# Redesigning a nanobody against alanine-phosphoribitol ligase

The target is alanine-phosphoribitol ligase from Bacillaceae, possibly a single domain of it.

Target sequence: MNKEEFIEVAKEIVESDKLELESSFKELGMDSTHVIELLIEYEVEYNIDILDDNLNLDDIKTLGDAYDYISKLVSTK

Starting nanobody, numbered sequentially along the chain: QVQLQESGGGLVQAGGSLRLSCAVSGITFPIDRFYWYRQAPGKQRELVAIINRGGQTLYADSAKGRFTISRDNTKNTVYLQMDNLKPEDTAVYYCNARLDTTMYWGQGTQVTVSS

Computed backbone of the complex, before any changes:
Amino acid sequence: MNKEEFIEVAKEIVESDKLELESSFKELGMDSTHVIELLIEYEVEYNIDILDDNLNLDDIKTLGDAYDYISKLVSTK
Amino acid sequence: QVQLQESGGGLVQAGGSLRLSCAVSGITFPIDRFYWYRQAPGKQRELVAIINRGGQTLYADSAKGRFTISRDNTKNTVYLQMDNLKPEDTAVYYCNARLDTTMYWGQGTQVTVSS
């Protein structure tokens, strides 16, 4: 999965021009519900189910964590 | 034409319960995923709960322990059981259904919780 395309989708949702994979959701002011809503956008984009791999939100603290999780779902589809 | 119709909203006292329903018409096969969202006056719409075709669920922090999402695939219907309701739960509740890459929205049902 292309990292640049992943980040561009996230920028539209997070409303930030300066997102990187190292960006922390907590520092962006995002709670767990905001993180879930971000992940849902990739469900539609890539036709995946974010619940397929036993999602644990405690493991998803940065945009890079979200990228790794979504990439795993896309690759195993 | 795919249509979603919410029902079960109303006025309830704090500590009470409501069960919302959302029936899907216009298709004969199960919806991939159902979502419940809500929107309080002057606030952005927010996620409440998700259920997929296999029955796996995910809840927003505000809903955990009080709300239960469920589905009946034979009726293509999703439910939201809301217990121990609080005034801050007052909102229009929307069901949202995903079929492949298409999302469908209901018109919403009002839930009002008086103190």
């Amino acid at each position: 999965m292309n990292k640049e395309e992943f980040i561009e989708v996230a920028k539209e949702i997070v409303e930030s021009d300066k997102l990187e994979l190292e960006s922390s959701f907590k520092e962006l002011g995002m709670d767990s519900t905001h993180v879930i809503e971000l992940l849902i956008e990739y469900e539609v984009e890539y036709n995946i189910d974010i619940l397929d791999d036993n999602l644990n939100l405690d493991d998803i603290k940065t945009l890079g964590d979200a990228y790794d999780y979504i990439s795993k779902l896309v690759s195993t589809k | 034409q795919v249509q979603l119709q919410e029902s079960g909203g109303g006025l309830v006292q704090a500590g009470g319960s409501l069960r919302l329903s959302c029936a899907v018409s216009g298709i004969t096969f199960p919806i991939d995923r159902f979502y419940w969202y809500r929107q309080a006056p002057g606030k952005q719409r927010e996620l409440v709960a998700i259920i997929n075709r296999g029955g796996q669920t995910l809840y927003a922090d505000s809903a955990k322990g009080r709300f239960t999402i469920s589905r009946d695939n034979t009726k293509n219907t999703v439910y939201l059981q809301m217990d121990n309701l609080k005034p801050e739960d007052t909102a229009v509740y929307y069901c949202n259904a995903r079929l492949d890459t298409t999302m469908y929205w209901g018109q919403g049902t009002q839930v009002t919780v008086s103190s």

Every structure and outcome here comes from computer prediction, and no binding was measured.

## Round 1

Q: What does Y35->E/R98->K do to the starting design?

A: It makes a poorer predicted binder. In CDR1, Y35 rests against target I40 and hydrogen-bonds to target E43, whereas glutamate only grazes I40. In CDR3, lysine forms a salt bridge with E43 but lacks arginine's hydrogen bonds to target N47 and the backbone of E43 and I48. Binder L47 and I50 also lose touch with I40. Either swap could be responsible.

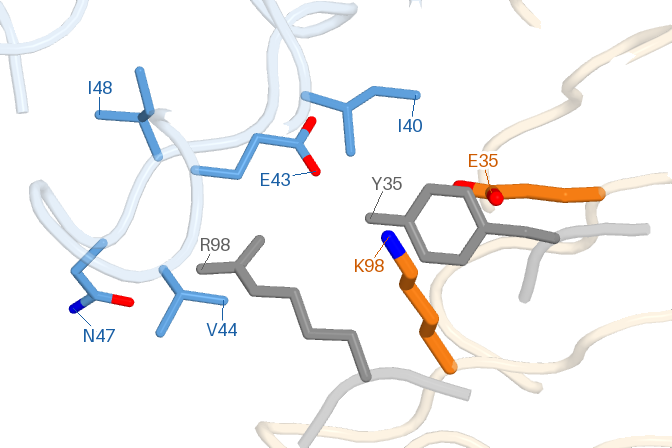
Y35->E/R98->K near target I40, E43, N47 and I48, with old side chains gray, new ones orange and target residues blue. The close-ups each come from a single predicted structure, whose polar contacts are dashed; the text counts only contacts that most of the models share.

## Round 2

Q: How does P30->V/Q56->E fare?

A: The variant is a comparable predicted binder, so the parent stays. CDR1 position 30 has no lasting contact with the target either way. In CDR2, glutamate still leans on target L51, but loses glutamine's hydrogen bond to that residue's backbone and sits near the like charge of target D52, at no evident net cost.

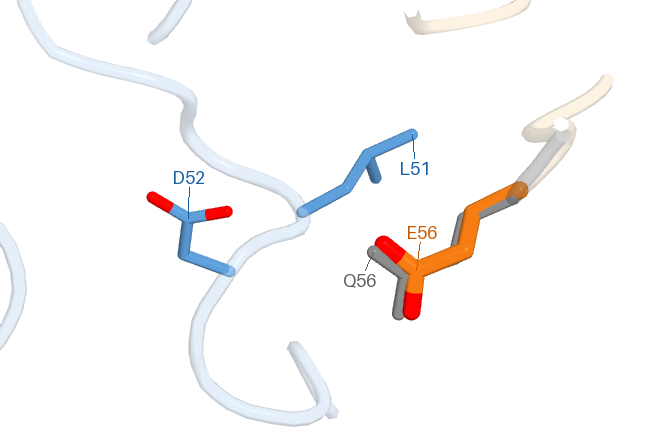
Q56->E beside target L51 and D52.

## Round 3

Q: What happens with Y35->H in CDR1?

A: This is a poorer predicted binder. Histidine keeps the contact with target I40 but loses the hydrogen bond to target E43, and binder R33 trades close contact with target D49 for L51. The shorter ring probably cannot span both I40 and E43 as tyrosine does.

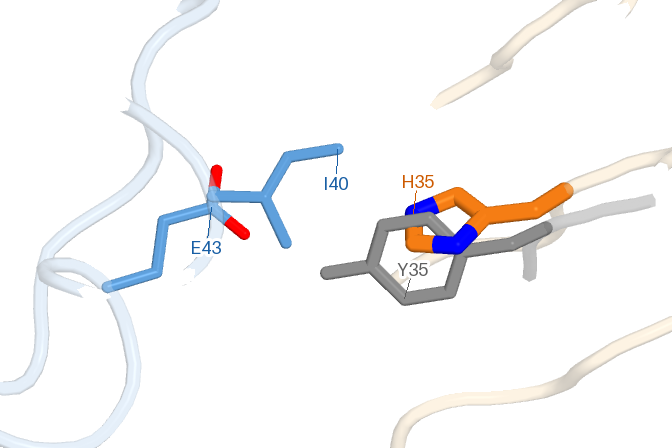
Y35->H with target I40 and E43.

## Round 4

Q: What comes of R98->N in CDR3?

A: A better predicted binder results, and it becomes the parent. Arginine lies against target E43 and hydrogen-bonds to target N47 and the backbone of E43 and I48, while asparagine makes no consistent contact. The contacts do not explain the gain.

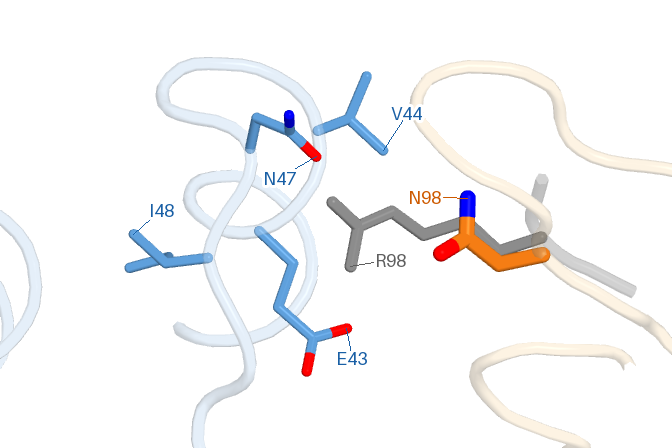
R98->N near target E43, V44, N47 and I48.

## Round 5

Q: Where does Y35->P/I50->M lead?

A: To a far poorer predicted binder, with no reliable placement on the target. In the parent, Y35 and CDR2's I50 both touch target I40. Proline removes the ring and its hydrogen bond to target E43, and may distort the strand, while methionine is more flexible than isoleucine. Their effects cannot be separated.

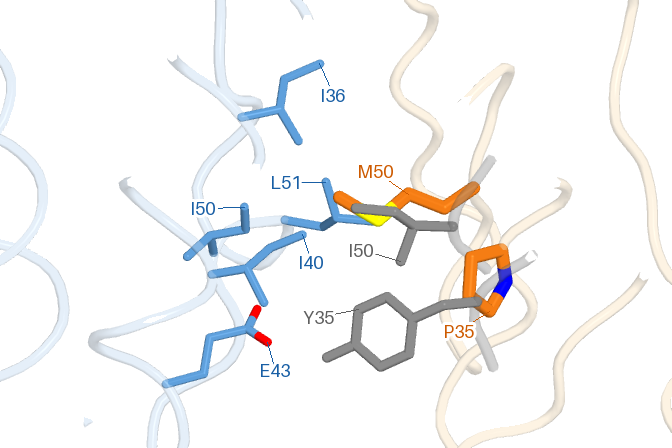
Y35->P/I50->M near target I36, I40, E43 and L51.

## Round 6

Q: What is the effect of N52->F in CDR2?

A: The design becomes a far poorer predicted binder, and its position on the target is uncertain. N52 hydrogen-bonds to target D49 and nestles against both D49 and L51. Phenylalanine probably suffers from placing a bulky ring with no hydrogen-bonding group beside that acid.

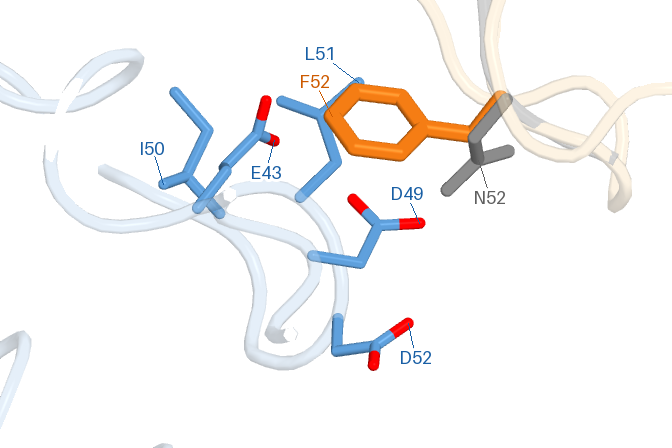
N52->F laid onto the parent's pose, near target E43, D49 and L51.

## Round 7

Q: How does Q56->H/M103->Q compare with the parent?

A: It is the poorer predicted binder of the two. Histidine still touches target L51 but drops the hydrogen bond to its backbone. In CDR3, glutamine takes over methionine's contact with target V44. A polar amide may suit that hydrophobic neighbor less well, though neither swap is tested alone.

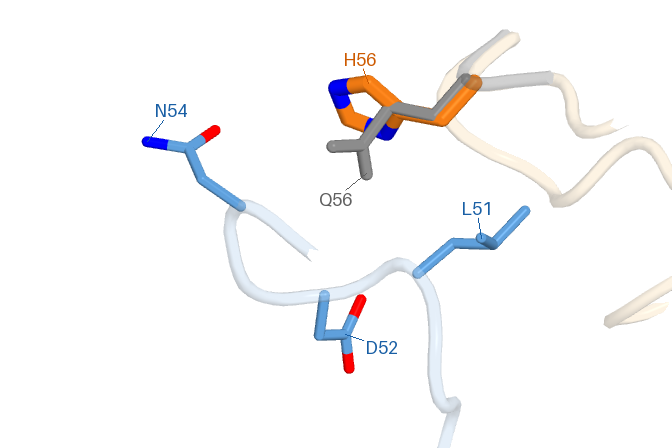
Q56->H beside target L51, D52 and N54.

## Round 8

Q: What follows from Y35->E/L58->M?

A: The pair gives a far poorer predicted binder that finds no dependable binding position. Glutamate would replace Y35's hydrogen bond to target E43 with a like charge. In CDR2, L58 fits against target I36 and L51, where flexible methionine may sit less snugly. The blame cannot be divided.

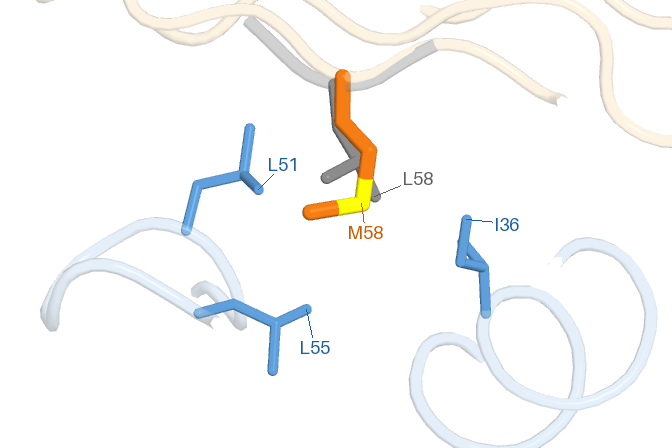
L58->M near target I36, L51 and L55.

## Round 9

Q: How does N52->Y/T101->I turn out?

A: It yields a poorer predicted binder. Tyrosine stays against target D49 and L51 and reaches E43, but hydrogen-bonds to E43 instead of D49. In CDR3, T101 touches target N47, whereas isoleucine only brushes V44 and E45.

Elsewhere, binder R33 gains a bond to N47 but loses close contact with D49, and binder Q56 loses its bond to L51. Binder L58 and D61 pick up target I50 and T33, respectively. The pattern suggests a shifted fit that the new contacts do not repay.

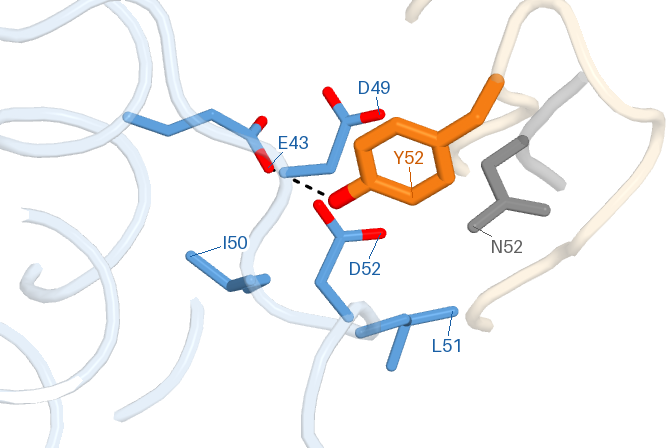
N52->Y with target E43, D49 and L51.

## Round 10

Q: What does Y35->F/N52->R produce?

A: A far poorer predicted binder, whose complex cannot be modelled with confidence. Phenylalanine lacks the hydroxyl that Y35 offers target E43. Arginine could in principle pair with target D49, but may be too long for the space N52 fills. Either change could matter.

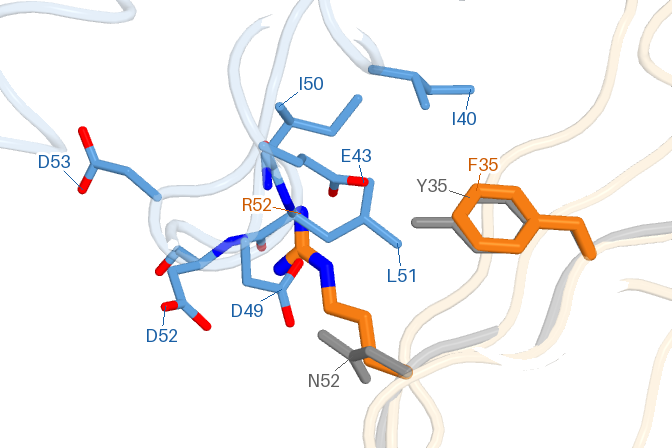
Y35->F/N52->R laid onto the parent's pose, near target I40, E43, D49 and L51.

## Round 11

Q: And I50->P/N52->R, both in CDR2?

A: This variant is a far poorer predicted binder, with no trustworthy docking. In the parent, binder I50 touches target I40, and N52 bonds to target D49. Proline may disrupt the strand, and arginine may crowd D49, but neither is isolated.

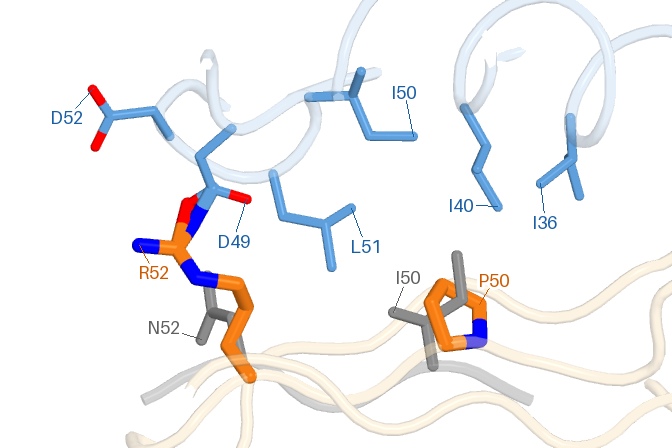
I50->P/N52->R near target I36, I40, D49 and L51.

## Round 12

Q: What happens under R33->L/T101->L?

A: The outcome is a far poorer predicted binder, lacking a well-defined position on the target. In CDR1, R33 lies against target E43 and D49 and forms a salt bridge with E43, which leucine cannot do. That loss is a plausible cause, though replacing polar T101 beside target N47 may contribute.

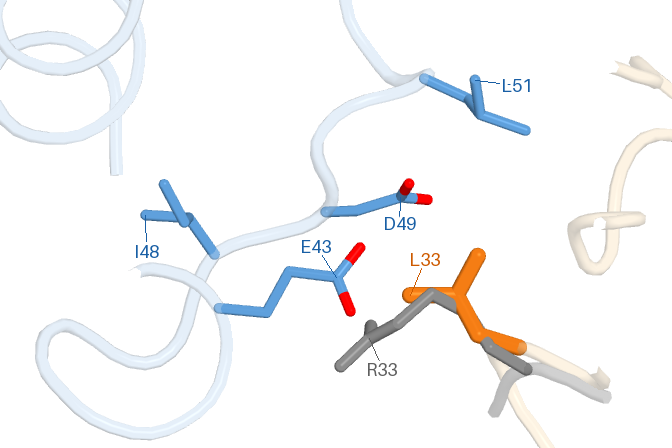
R33->L near target E43, I48, D49 and L51.

## Round 13

Q: What does Q56->N do on its own?

A: It leaves an essentially equivalent predicted binder, and the parent is kept. The shorter amide preserves both the contact with target L51 and the hydrogen bond to its backbone, so this CDR2 position seems to tolerate a small change in length.

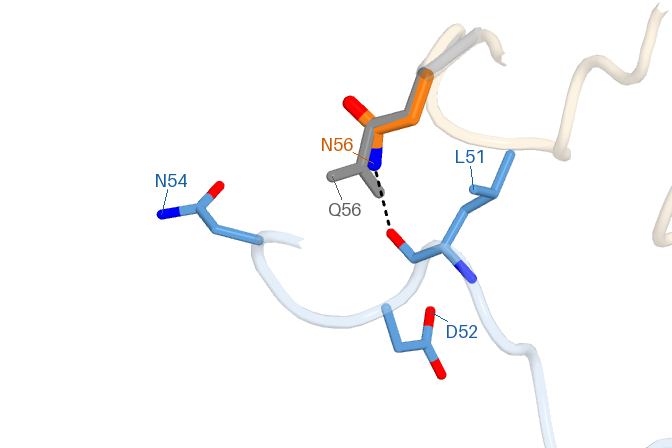
Q56->N beside target L51, D52 and N54.

## Round 14

Q: How about Q56->T/M103->I?

A: This is a better predicted binder and is carried forward. Threonine touches target L51 without glutamine's backbone hydrogen bond, so that bond appears dispensable. Isoleucine keeps methionine's contact with target V44. These more rigid, branched side chains may settle more readily against hydrophobic partners, but neither can be credited alone.

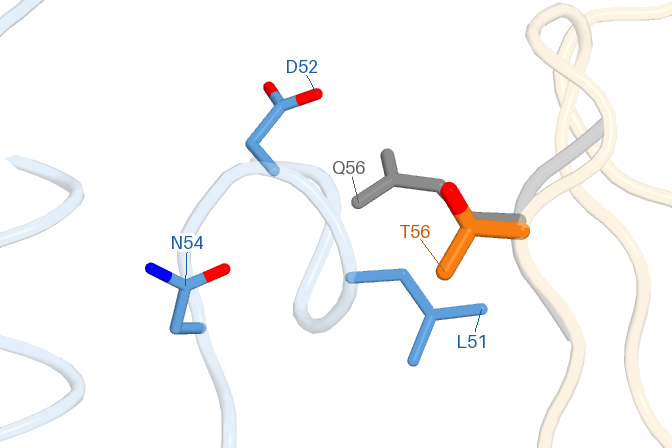
Q56->T beside target L51, D52 and N54.

## Round 15

Q: What is the result of R33->K/N98->R?

A: Together the swaps make a better predicted binder, the new parent. K33 keeps salt bridges with target E43 and D49 but gives up arginine's hydrogen bond to the backbone of target I48. Where N98 only skims target E43 and V44, R98 forms a salt bridge with E43 and hydrogen-bonds to N47 and the backbone of E43 and I48.

Removing this same arginine helps in round 4, so its value may depend on its neighbors. Perhaps lysine at 33 leaves it freer access to I48, though neither swap is made separately on this parent.

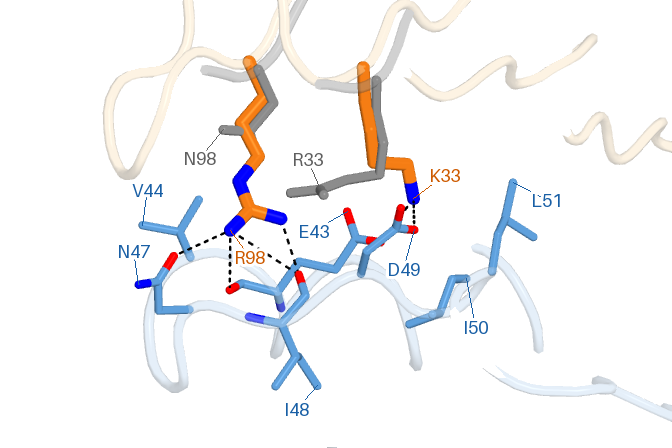
R33->K/N98->R with target E43, N47, I48 and D49.

## Round 16

Q: What does R98->F do in CDR3?

A: It creates a far poorer predicted binder. Phenylalanine touches only target V44, giving up the salt bridge and hydrogen bonds to E43, N47 and I48. Since asparagine does well without those bonds in an earlier parent, the bulky nonpolar ring may itself be part of the problem.

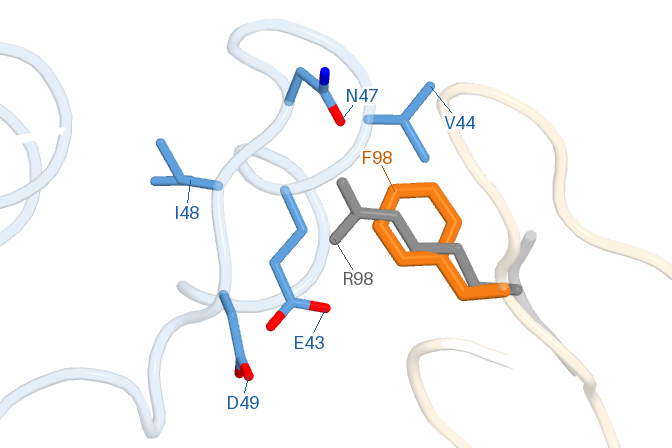
R98->F near target E43, V44, N47 and I48.

## Round 17

Q: How does K33->H play out in CDR1?

A: The variant is a far poorer predicted binder. Histidine still touches target E43 and D49, but hydrogen bonds replace both salt bridges, and binder R98 loses its bond to the E43 backbone. Histidine is mostly neutral, which suggests that these two acids need a full positive charge.

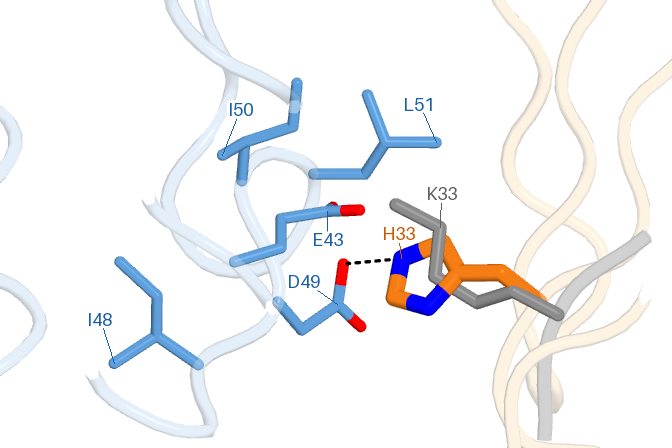
K33->H with target E43, I48 and D49.

## Round 18

Q: What comes of Y35->N?

A: It gives a poorer predicted binder, and the parent stands. Asparagine holds neither of tyrosine's contacts, with target I40 and E43, and binder K33 loses close contact with target D49. The small amide is probably too short to reach across.

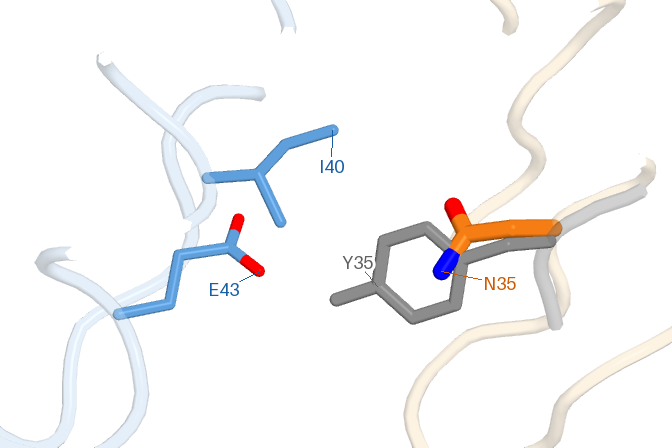
Y35->N near target I40 and E43.

## What the target wants from a binder

The best design comes from round 15 and is a far better predicted binder than the start, with a confidently modelled interface. Its net swaps are R33->K/Q56->T/M103->I.

Final sequence: QVQLQESGGGLVQAGGSLRLSCAVSGITFPIDKFYWYRQAPGKQRELVAIINRGGTTLYADSAKGRFTISRDNTKNTVYLQMDNLKPEDTAVYYCNARLDTTIYWGQGTQVTVSS

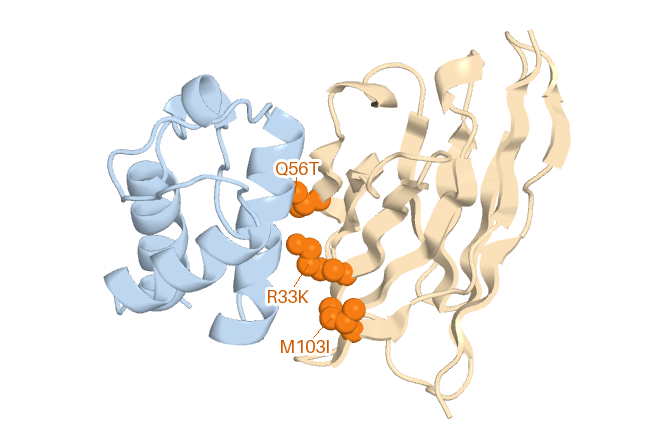
The final complex, with the target pale blue, the binder pale orange and the side chains that differ from the start as orange spheres.

The predictions favor positive charge facing the target's acidic E43 and D49. Binder position 33 suits lysine or arginine, and with K33, R98 adds bonds to target E43, N47 and I48. They also favor tyrosine at 35, spanning target I40 and E43, and compact asparagine at 52, bonded to D49.

Hydrophobic contacts supply much of the rest. Binder L47, I50 and L58 together cover target I36, I40 and L51, while T56 meets L51 and I103 meets V44. Binder T101 touches target N47, and framework A60 and D61 meet target T33 and S32. Swaps at 47, 60 and 61 are untested, and position 56 is fairly tolerant.

The predictions argue against removing the charge at 33, replacing Y35, or putting a bulky residue at 52 or phenylalanine at 98. Proline at 35 or 50 is also suspect, though it appears only in paired swaps.